Designing a nanobody against a ketosteroid isomerase-related protein

The target is a ketosteroid isomerase-related protein from the Terrabacteria group, possibly one domain of a longer chain. The site spans helices and strands and mixes hydrophobic, polar and charged side chains.

Target sequence: MTKNQEFFQKVNEAFASGDVDFLMENLAEDIQWEMVGNQKIQGKESVMEMLEPMRGVTLKDYVTNNIITHGNVAVIEGKMTVPDDGKDKTYAFCDIYKLHKFKNGKIKELTAFLIEVDEA

Starting nanobody: EVQLVESGGGVVQPGGSLRLSCAASGFFFGGYTMSWVRQAPGKGPEWVSSIFPKGKIKLYADSVKGRFTISRDNSKNTLYLQMNSLRPEDTALYYCARDRYIYMRMKSDVSSQGTLVTVSS

A model of the two together, with the target as the first chain:
């Protein structure tokens, strides 16, 4: 496993367990966090406010299918099921990360795609 | 019981101003991002603005930037939308919503019924 594969495995685990401190340590100060079709969040302070409510929240319905790395770019793709409007809804996600540099980089860009899927 | 109750709608001429309020009860207001959403007749919902829990981070749709200002008073559990330089295309039912974080997303989970804003001469 490459160093960037190991890093994004840890990023993935931090999201699943609500490890906000790990995530914040690994964001660039000028991070752009785009939720496609929704909002763009600019800057580490704004991202901290967005992430704080997830602190210590463990996601048990979070399934990761692929972590793909190439150079300073990575993709984490999978599915999650969460409570929404009084019932569970399943979402497919595909999140694209860009590090500010290839080696020992911090996350400078995150582009997140979230699509509701039928669970039947 | 979580409730959001909005007020301040009405009829105003183009170029006019209105201030909407949204009173929250039944939850820790200061821990949530809050949003304003509008729905024009015959159209789907359109996100207008959001404000983060501490009130420092404010987000606006491009269509309202520079004209609308979102704010909050956490001691009064109240969300506000100041609407200036109103245009006929701002005519809509405006409602407030409580957002929660769902894994890299903010999604509204409670919303008010709405207050009508009509901009016409």
């Amino acid at each position: 496993m490459t160093k960037n594969q190991e890093f994004f495995q840890k990023v993935n685990e931090a999201f699943a367990s609500g490890d906000v401190d790990f995530l914040m340590e690994n964001l660039a100060e000028d991070i752009q966090w785009e939720m496609v079709g929704n909002q763009k969040i600019q800057g580490k302070e704004s991202v901290m406010e967005m992430l704080e409510p997830m602190r210590g929240v463990t996601l048990k319905d979070y399934v990761t299918n692929n972590i793909i790395t190439h150079g300073n770019v990575a993709v984490i793709e999978g599915k999650m099921t969460v409570p929404d409007d009084g019932k569970d809804k399943t979402y497919a996600f595909c999140d694209i990360y860009k590090l500010h540099k290839f080696k020992n980089g911090k996350i400078k860009e995150l582009t997140a795609f979230l699509i509701e899927v039928d669970e039947a | 019981e979580v409730q959001l109750v909005e007020s301040g709608g009405g009829v105003v001429q183009p170029g006019g101003s209105l201030r909407l309020s949204c009173a929250a009860s039944g939850f820790f207001f200061g821990g949530y991002t809050m949003s304003w959403v509008r729905q024009a007749p015959g159209k789907g919902p359109e996100w207008v603005s959001s404000i983060f829990p501490k009130g420092k981070i404010k987000l606006y749709a491009d269509s309202v930037k520079g004209r609308f200002t979102i704010s909050r008073d956490n001691s009064k559990n109240t969300l506000y939308l100041q609407m200036n330089s109103l245009r006929p295309e701002d005519t809509a039912l405006y409602y407030c919503a409580r957002d929660r974080y769902i894994y890299m997303r903010m999604k509204s989970d409670v919303s008010s019924q709405g207050t009508l804003v009509t901009v016409s001469s």

Every structure and every verdict on binding here is computed, not measured. Residues are numbered sequentially along each chain, without an antibody numbering scheme. All substitutions are in the nanobody, and each variant is built from the running best and compared with it.

The starting nanobody cannot be placed reliably on the target, so its S50 has no known partners. What does S50R do at this position, at the start of CDR2?

Prediction: It is predicted to strengthen binding and becomes the running best. The nanobody now has a defined placement, with R50 hydrogen-bonding to target Q39. Arginine probably reaches a partner too distant for serine.

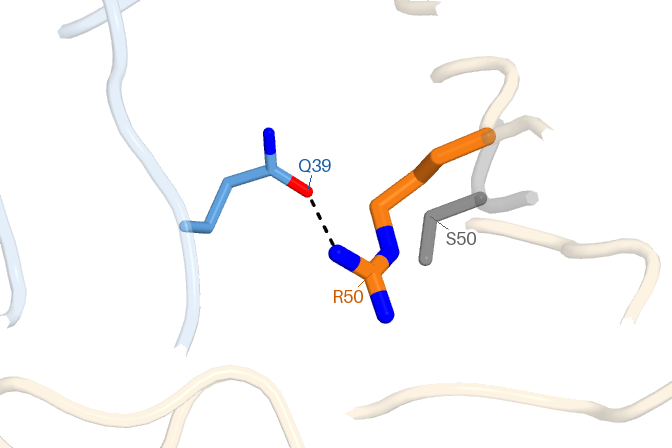
S50R beside target Q39, with the old side chain gray, the new one orange and the target blue. Each close-up shows one of several predicted models, with close polar atoms joined by dashes; the description keeps to bonds found in a majority of the models.

In CDR3, R105 hydrogen-bonds to the backbone of target V36 and L114 and rests against N38. How does R105I fare?

Prediction: The substitution is predicted to weaken binding, so R105 stays. Isoleucine touches target V82, Y91 and L114, but its side chain cannot form hydrogen bonds, and nanobody Y103 and M106 also lose contacts. In this loop, those losses seem to outweigh the gains.

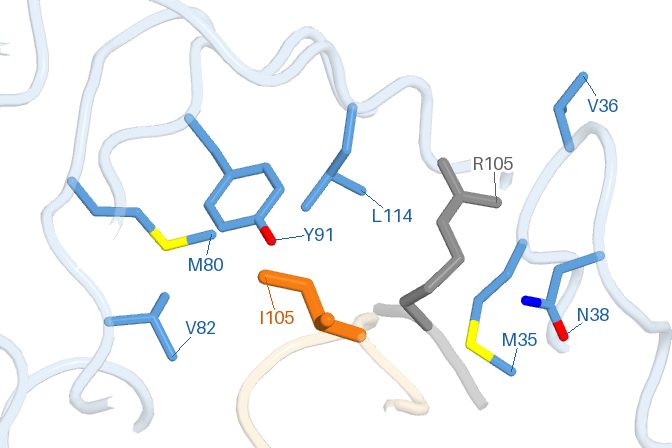
R105I with target V36, N38, V82, Y91 and L114.

Back in CDR2, I57 lies against target E45, S46 and E49. What follows from I57T?

Prediction: Threonine is predicted to strengthen binding and is kept. It hydrogen-bonds to target S46 and E49, and the backbones of nanobody T57 and K54 also bond to E49. A small hydroxyl-bearing side chain plausibly suits this polar helix surface better than a hydrocarbon.

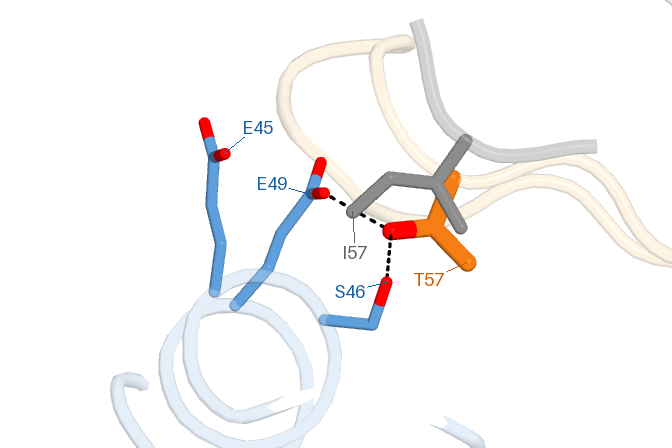
I57T with target E45, S46 and E49.

Nanobody P53 touches target E49, T57 bonds to S46 and E49, and nanobody M104 sits among target F15, W33, L110 and A112. What about P53R+T57K+M104F?

Prediction: Together they are predicted to weaken binding greatly, and they are dropped. No reliable placement remains. Losing the threonine hydroxyl or crowding the pocket with a rigid ring could be responsible, but the effects cannot be separated.

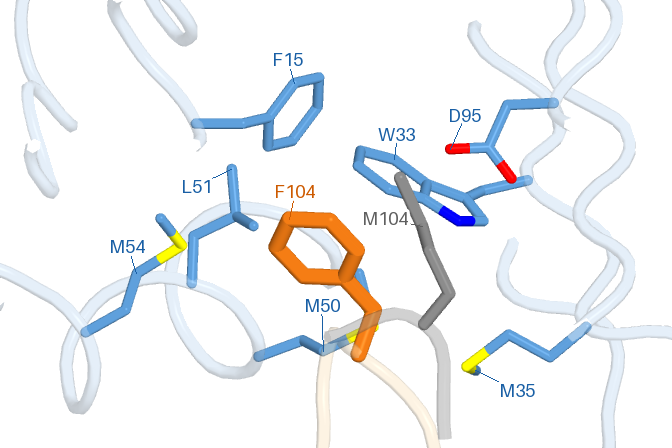
M104F among target F15, W33, M35, M50 and D95.

The ring of nanobody F52 lies against target I41, E49 and M50. What does adding a hydroxyl, F52Y, do?

Prediction: This small change is predicted to weaken binding sharply, so F52 stays. Tyrosine keeps those neighbors and adds a hydrogen bond to target Q39, yet nanobody Y101, M106 and K107 lose packing. Perhaps accommodating the hydroxyl shifts CDR3. A new hydrogen bond need not be a net gain.

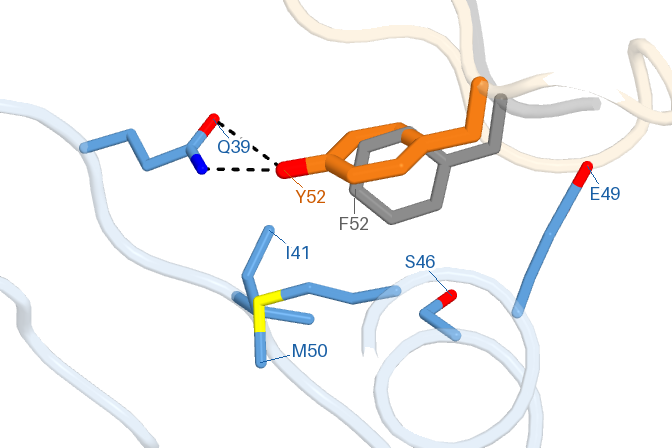
F52Y with target Q39, I41, E49 and M50.

Take F52 again, along with R100, which grazes target P83, and I102, which grazes target V82 and L114. How does F52I+R100W+I102V compare?

Prediction: Binding is predicted to weaken severely, and the variant is discarded. The model no longer settles on a complex. Given the sensitivity of position 52, losing its ring is a reasonable suspect, though it is not tested alone.

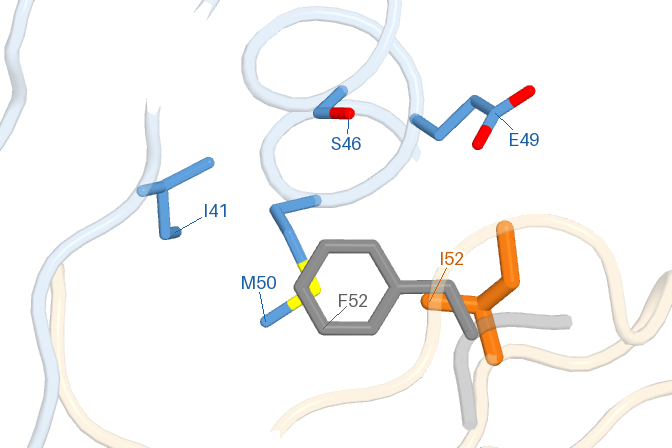
F52I with target I41, S46, E49 and M50.

Suppose F52 and R100 change together with nanobody P53, which leans on target E49. What comes of F52N+P53K+R100G?

Prediction: This set is also predicted to weaken binding greatly and is left behind, with no trustworthy docking. Asparagine offers little hydrophobic surface, while removing proline and adding glycine may loosen both loops. Any of these could contribute.

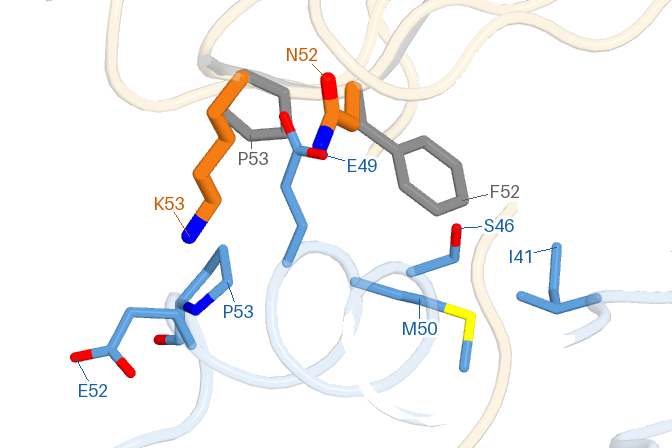
F52N+P53K laid onto the earlier design's pose, near target I41, E49, M50 and E52.

Further along CDR2, K54 contacts target E49 through packing and a backbone hydrogen bond, G55 brushes it, and T57 bonds to both E49 and S46. What would you expect of K54Q+G55F+T57F?

Prediction: Much weaker binding is predicted, and the running best stands. The placement becomes uncertain. Bulky rings may fit poorly where the loop runs close to the helix, and phenylalanine lacks threonine's hydroxyl.

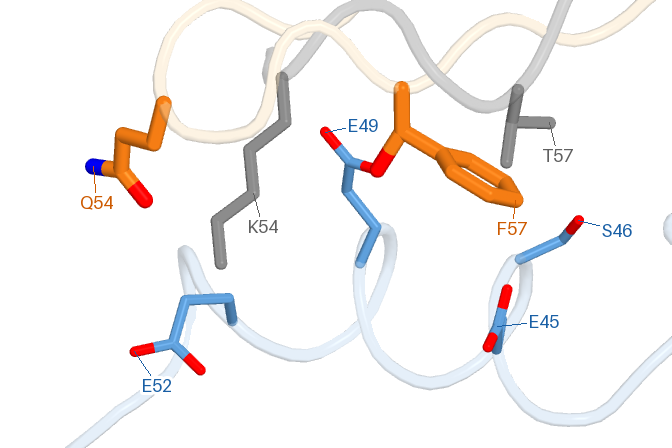
K54Q+T57F with target E45, S46, E49 and E52.

In CDR3, Y103 nestles against target F15, Y62, M80 and F93 and hydrogen-bonds to Y62 and D95. What happens with Y103G?

Prediction: On its own, it is predicted to weaken binding and is not adopted. Glycine only grazes target M80, and nanobody Y101 and M106 lose packing. New contacts elsewhere, including a bond from R100 to the backbone of target P83, apparently fail to compensate in this setting.

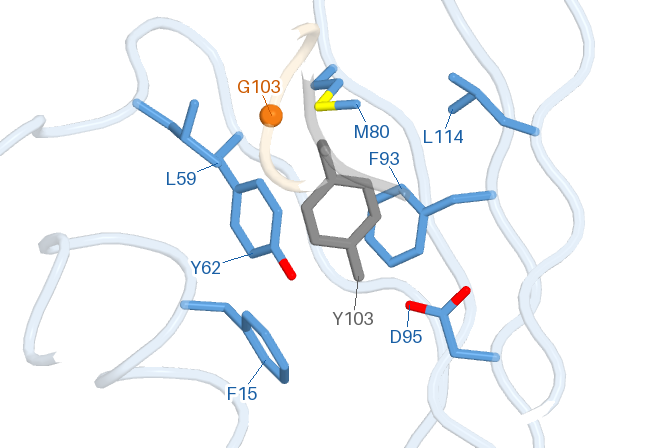
Y103G with target F15, Y62, M80, F93 and D95.

Return to F52, against target I41, E49 and M50, and to G55, at the edge of target E49. Where does F52M+G55R lead?

Prediction: The pair is predicted to weaken binding and is set aside. Methionine retains target E49 and M50 but loses I41, while arginine forms no salt bridge with E49. A flexible chain may cover this patch less well than a ring, although either substitution could carry the cost.

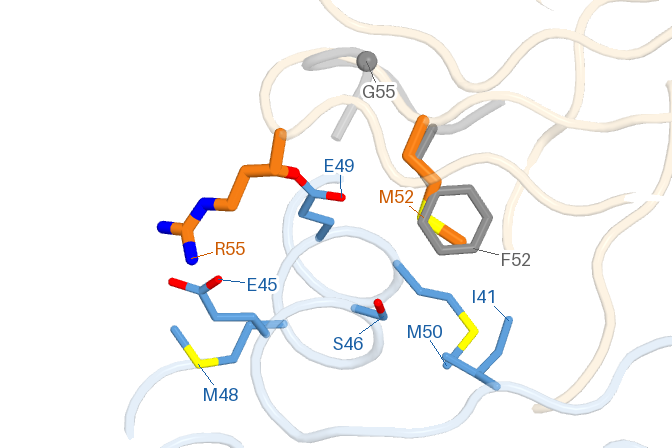
F52M+G55R with target I41, E45, E49 and M50.

Nanobody R50 bonds to target Q39, I102 skims target V82 and L114, and Y103 occupies its largely aromatic pocket, bonding to target Y62 and D95. What does R50K+I102L+Y103E do?

Prediction: It is predicted to weaken binding substantially, so none is kept. Lysine touches target Q39 without the hydrogen bond, glutamate lies against target L59, M80 and V82, and nanobody K107 loses a salt bridge to target D85. A charge among hydrophobic residues is a likely contributor.

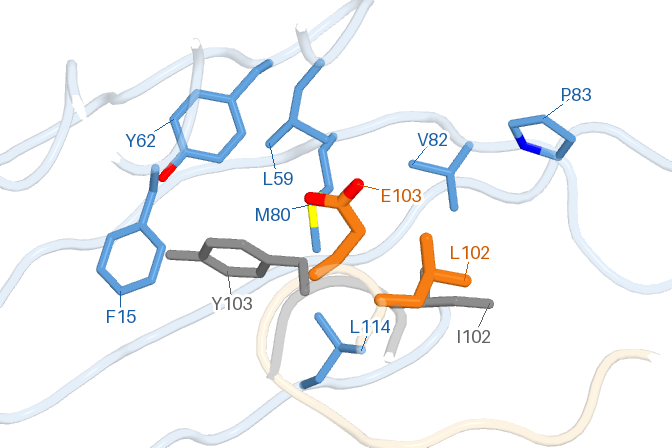
I102L+Y103E with target F15, L59, Y62, M80 and V82.

K54 rests on target E49 and bonds to it through the backbone. M106 touches target M50 and makes a backbone hydrogen bond with N38. How about K54G+M106L?

Prediction: This pair is predicted to strengthen binding and joins the running best. Both backbone bonds survive, and leucine reaches target M35 and Q39 as well as M50. The broader packing may explain the gain, and the lysine side chain appears dispensable, but neither change is isolated.

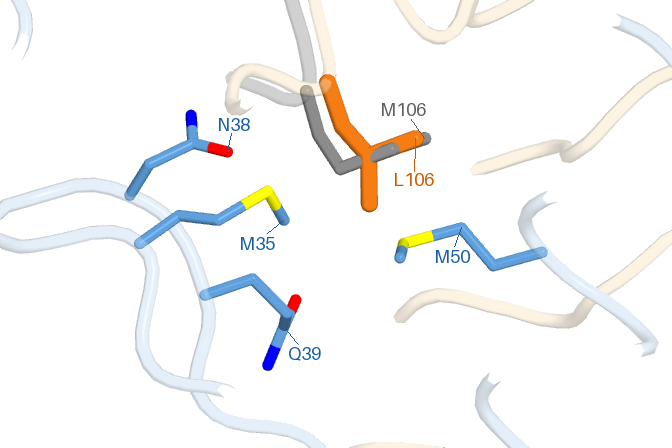
M106L with target M35, N38, Q39 and M50.

K56 forms a salt bridge with target E45, Y101 covers target M35, M50, L51 and M54, and Y103 still bonds to target Y62 and D95 in its pocket. What is your guess for K56L+Y101L+Y103G?

Prediction: The combination is predicted to strengthen binding, and all three are carried forward. L56 rests on target E49 and keeps its backbone bond there, L101 touches target M50, and G103 grazes target M80. Nanobody I102 gains packing against target M80 and Y91, and R100 bonds to the backbone of target P83, while nanobody M104 and L106 lose contacts. These contacts alone do not explain the gain. Since Y103G was unfavorable by itself, its changed neighbors may let CDR3 settle differently.

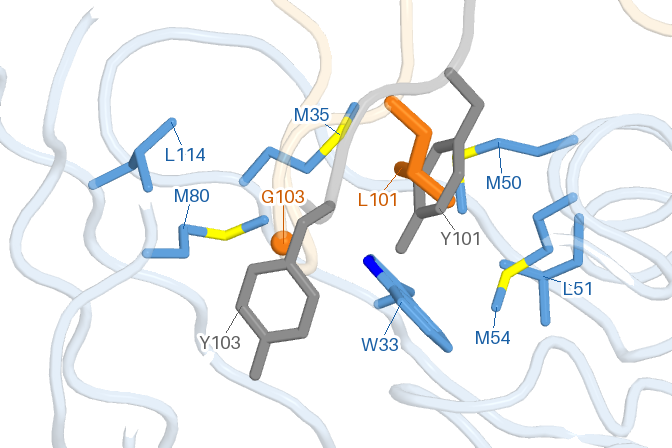
Y101L+Y103G with target M35, M50, L51, M54 and M80.

With R100 now hydrogen-bonded to the backbone of target P83, what does R100F do?

Prediction: Phenylalanine is predicted to weaken binding, so arginine remains. The ring only brushes target P83 and has no hydrogen-bond donor, which probably accounts for the loss.

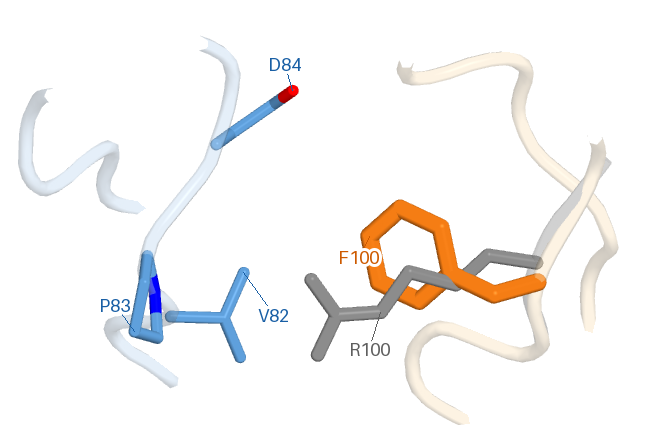
R100F with target V82, P83 and D84.

R105 currently lies against target M35 and L114 and bonds to the backbone of V36. How does R105I fare here?

Prediction: This time it is predicted to strengthen binding, and it is kept. Isoleucine fits against target M35, A112, F113 and L114, while nanobody M104 and K107 gain packing on target A112 and L114, respectively. The intervening substitutions seem to have positioned the loop so that a branched hydrophobic side chain suits these strands.

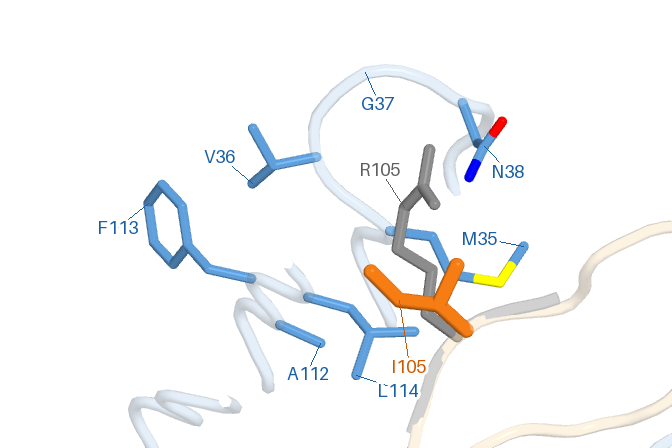
R105I with target M35, V36, A112, F113 and L114.

Next door, M104 sits among target F15, W33, D95, L110 and A112, with a backbone hydrogen bond to W33. What is the effect of M104G?

Prediction: Binding is predicted to stay about the same, and the running best keeps M104. Glycine preserves the backbone bond but loses the side-chain packing, while nanobody L101 gains contact with target M50. The backbone may matter more here than the side chain, or the new contact may compensate.

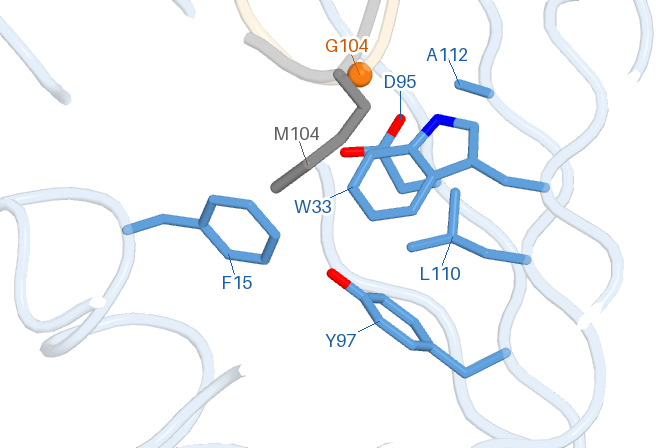
M104G with target F15, W33, D95, L110 and A112.

The best design overall carries S50R+K54G+K56L+I57T+Y101L+Y103G+R105I+M106L. It is predicted to bind far more strongly than the start, with a confidently modelled interface.

Final nanobody: EVQLVESGGGVVQPGGSLRLSCAASGFFFGGYTMSWVRQAPGKGPEWVSRIFPGGLTKLYADSVKGRFTISRDNSKNTLYLQMNSLRPEDTALYYCARDRLIGMILKSDVSSQGTLVTVSS

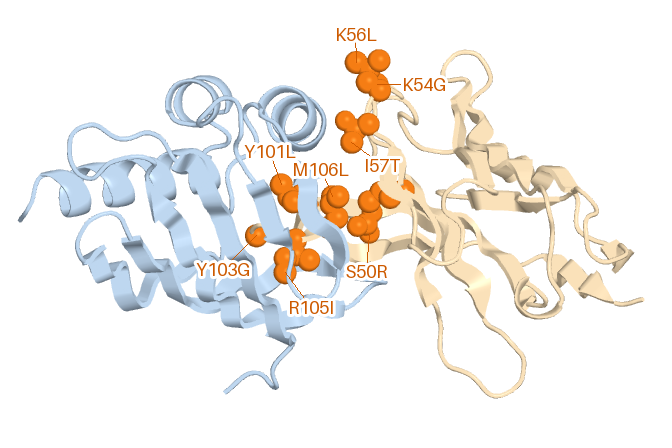
The final complex, with the target pale blue, the nanobody pale orange and side chains that differ from the start as orange spheres.

What, then, does this target want? In the nanobody's CDR2, the predictions favor arginine at 50 to reach target Q39, phenylalanine at 52 against target I41 and M50, and threonine at 57 to bond with target S46 and E49. The backbone of nanobody positions 54 to 57 also bonds to E49.

In CDR3, they favor arginine at 100 for the backbone of target P83, and aliphatic side chains at 102, 105 and 106 against the hydrophobic surface around target M35, M50, M80, Y91 and L114. Position 104 accepts methionine or glycine. Glycine at 103 and isoleucine at 105 are favored only alongside other changes, so a rejected substitution can be worth retesting.

The predictions discourage replacing nanobody F52, even with tyrosine, or trading R100 for an aromatic ring. Less certainly, since these came in combinations, they also argue against large side chains at 55 and 57 and a negative charge at 103.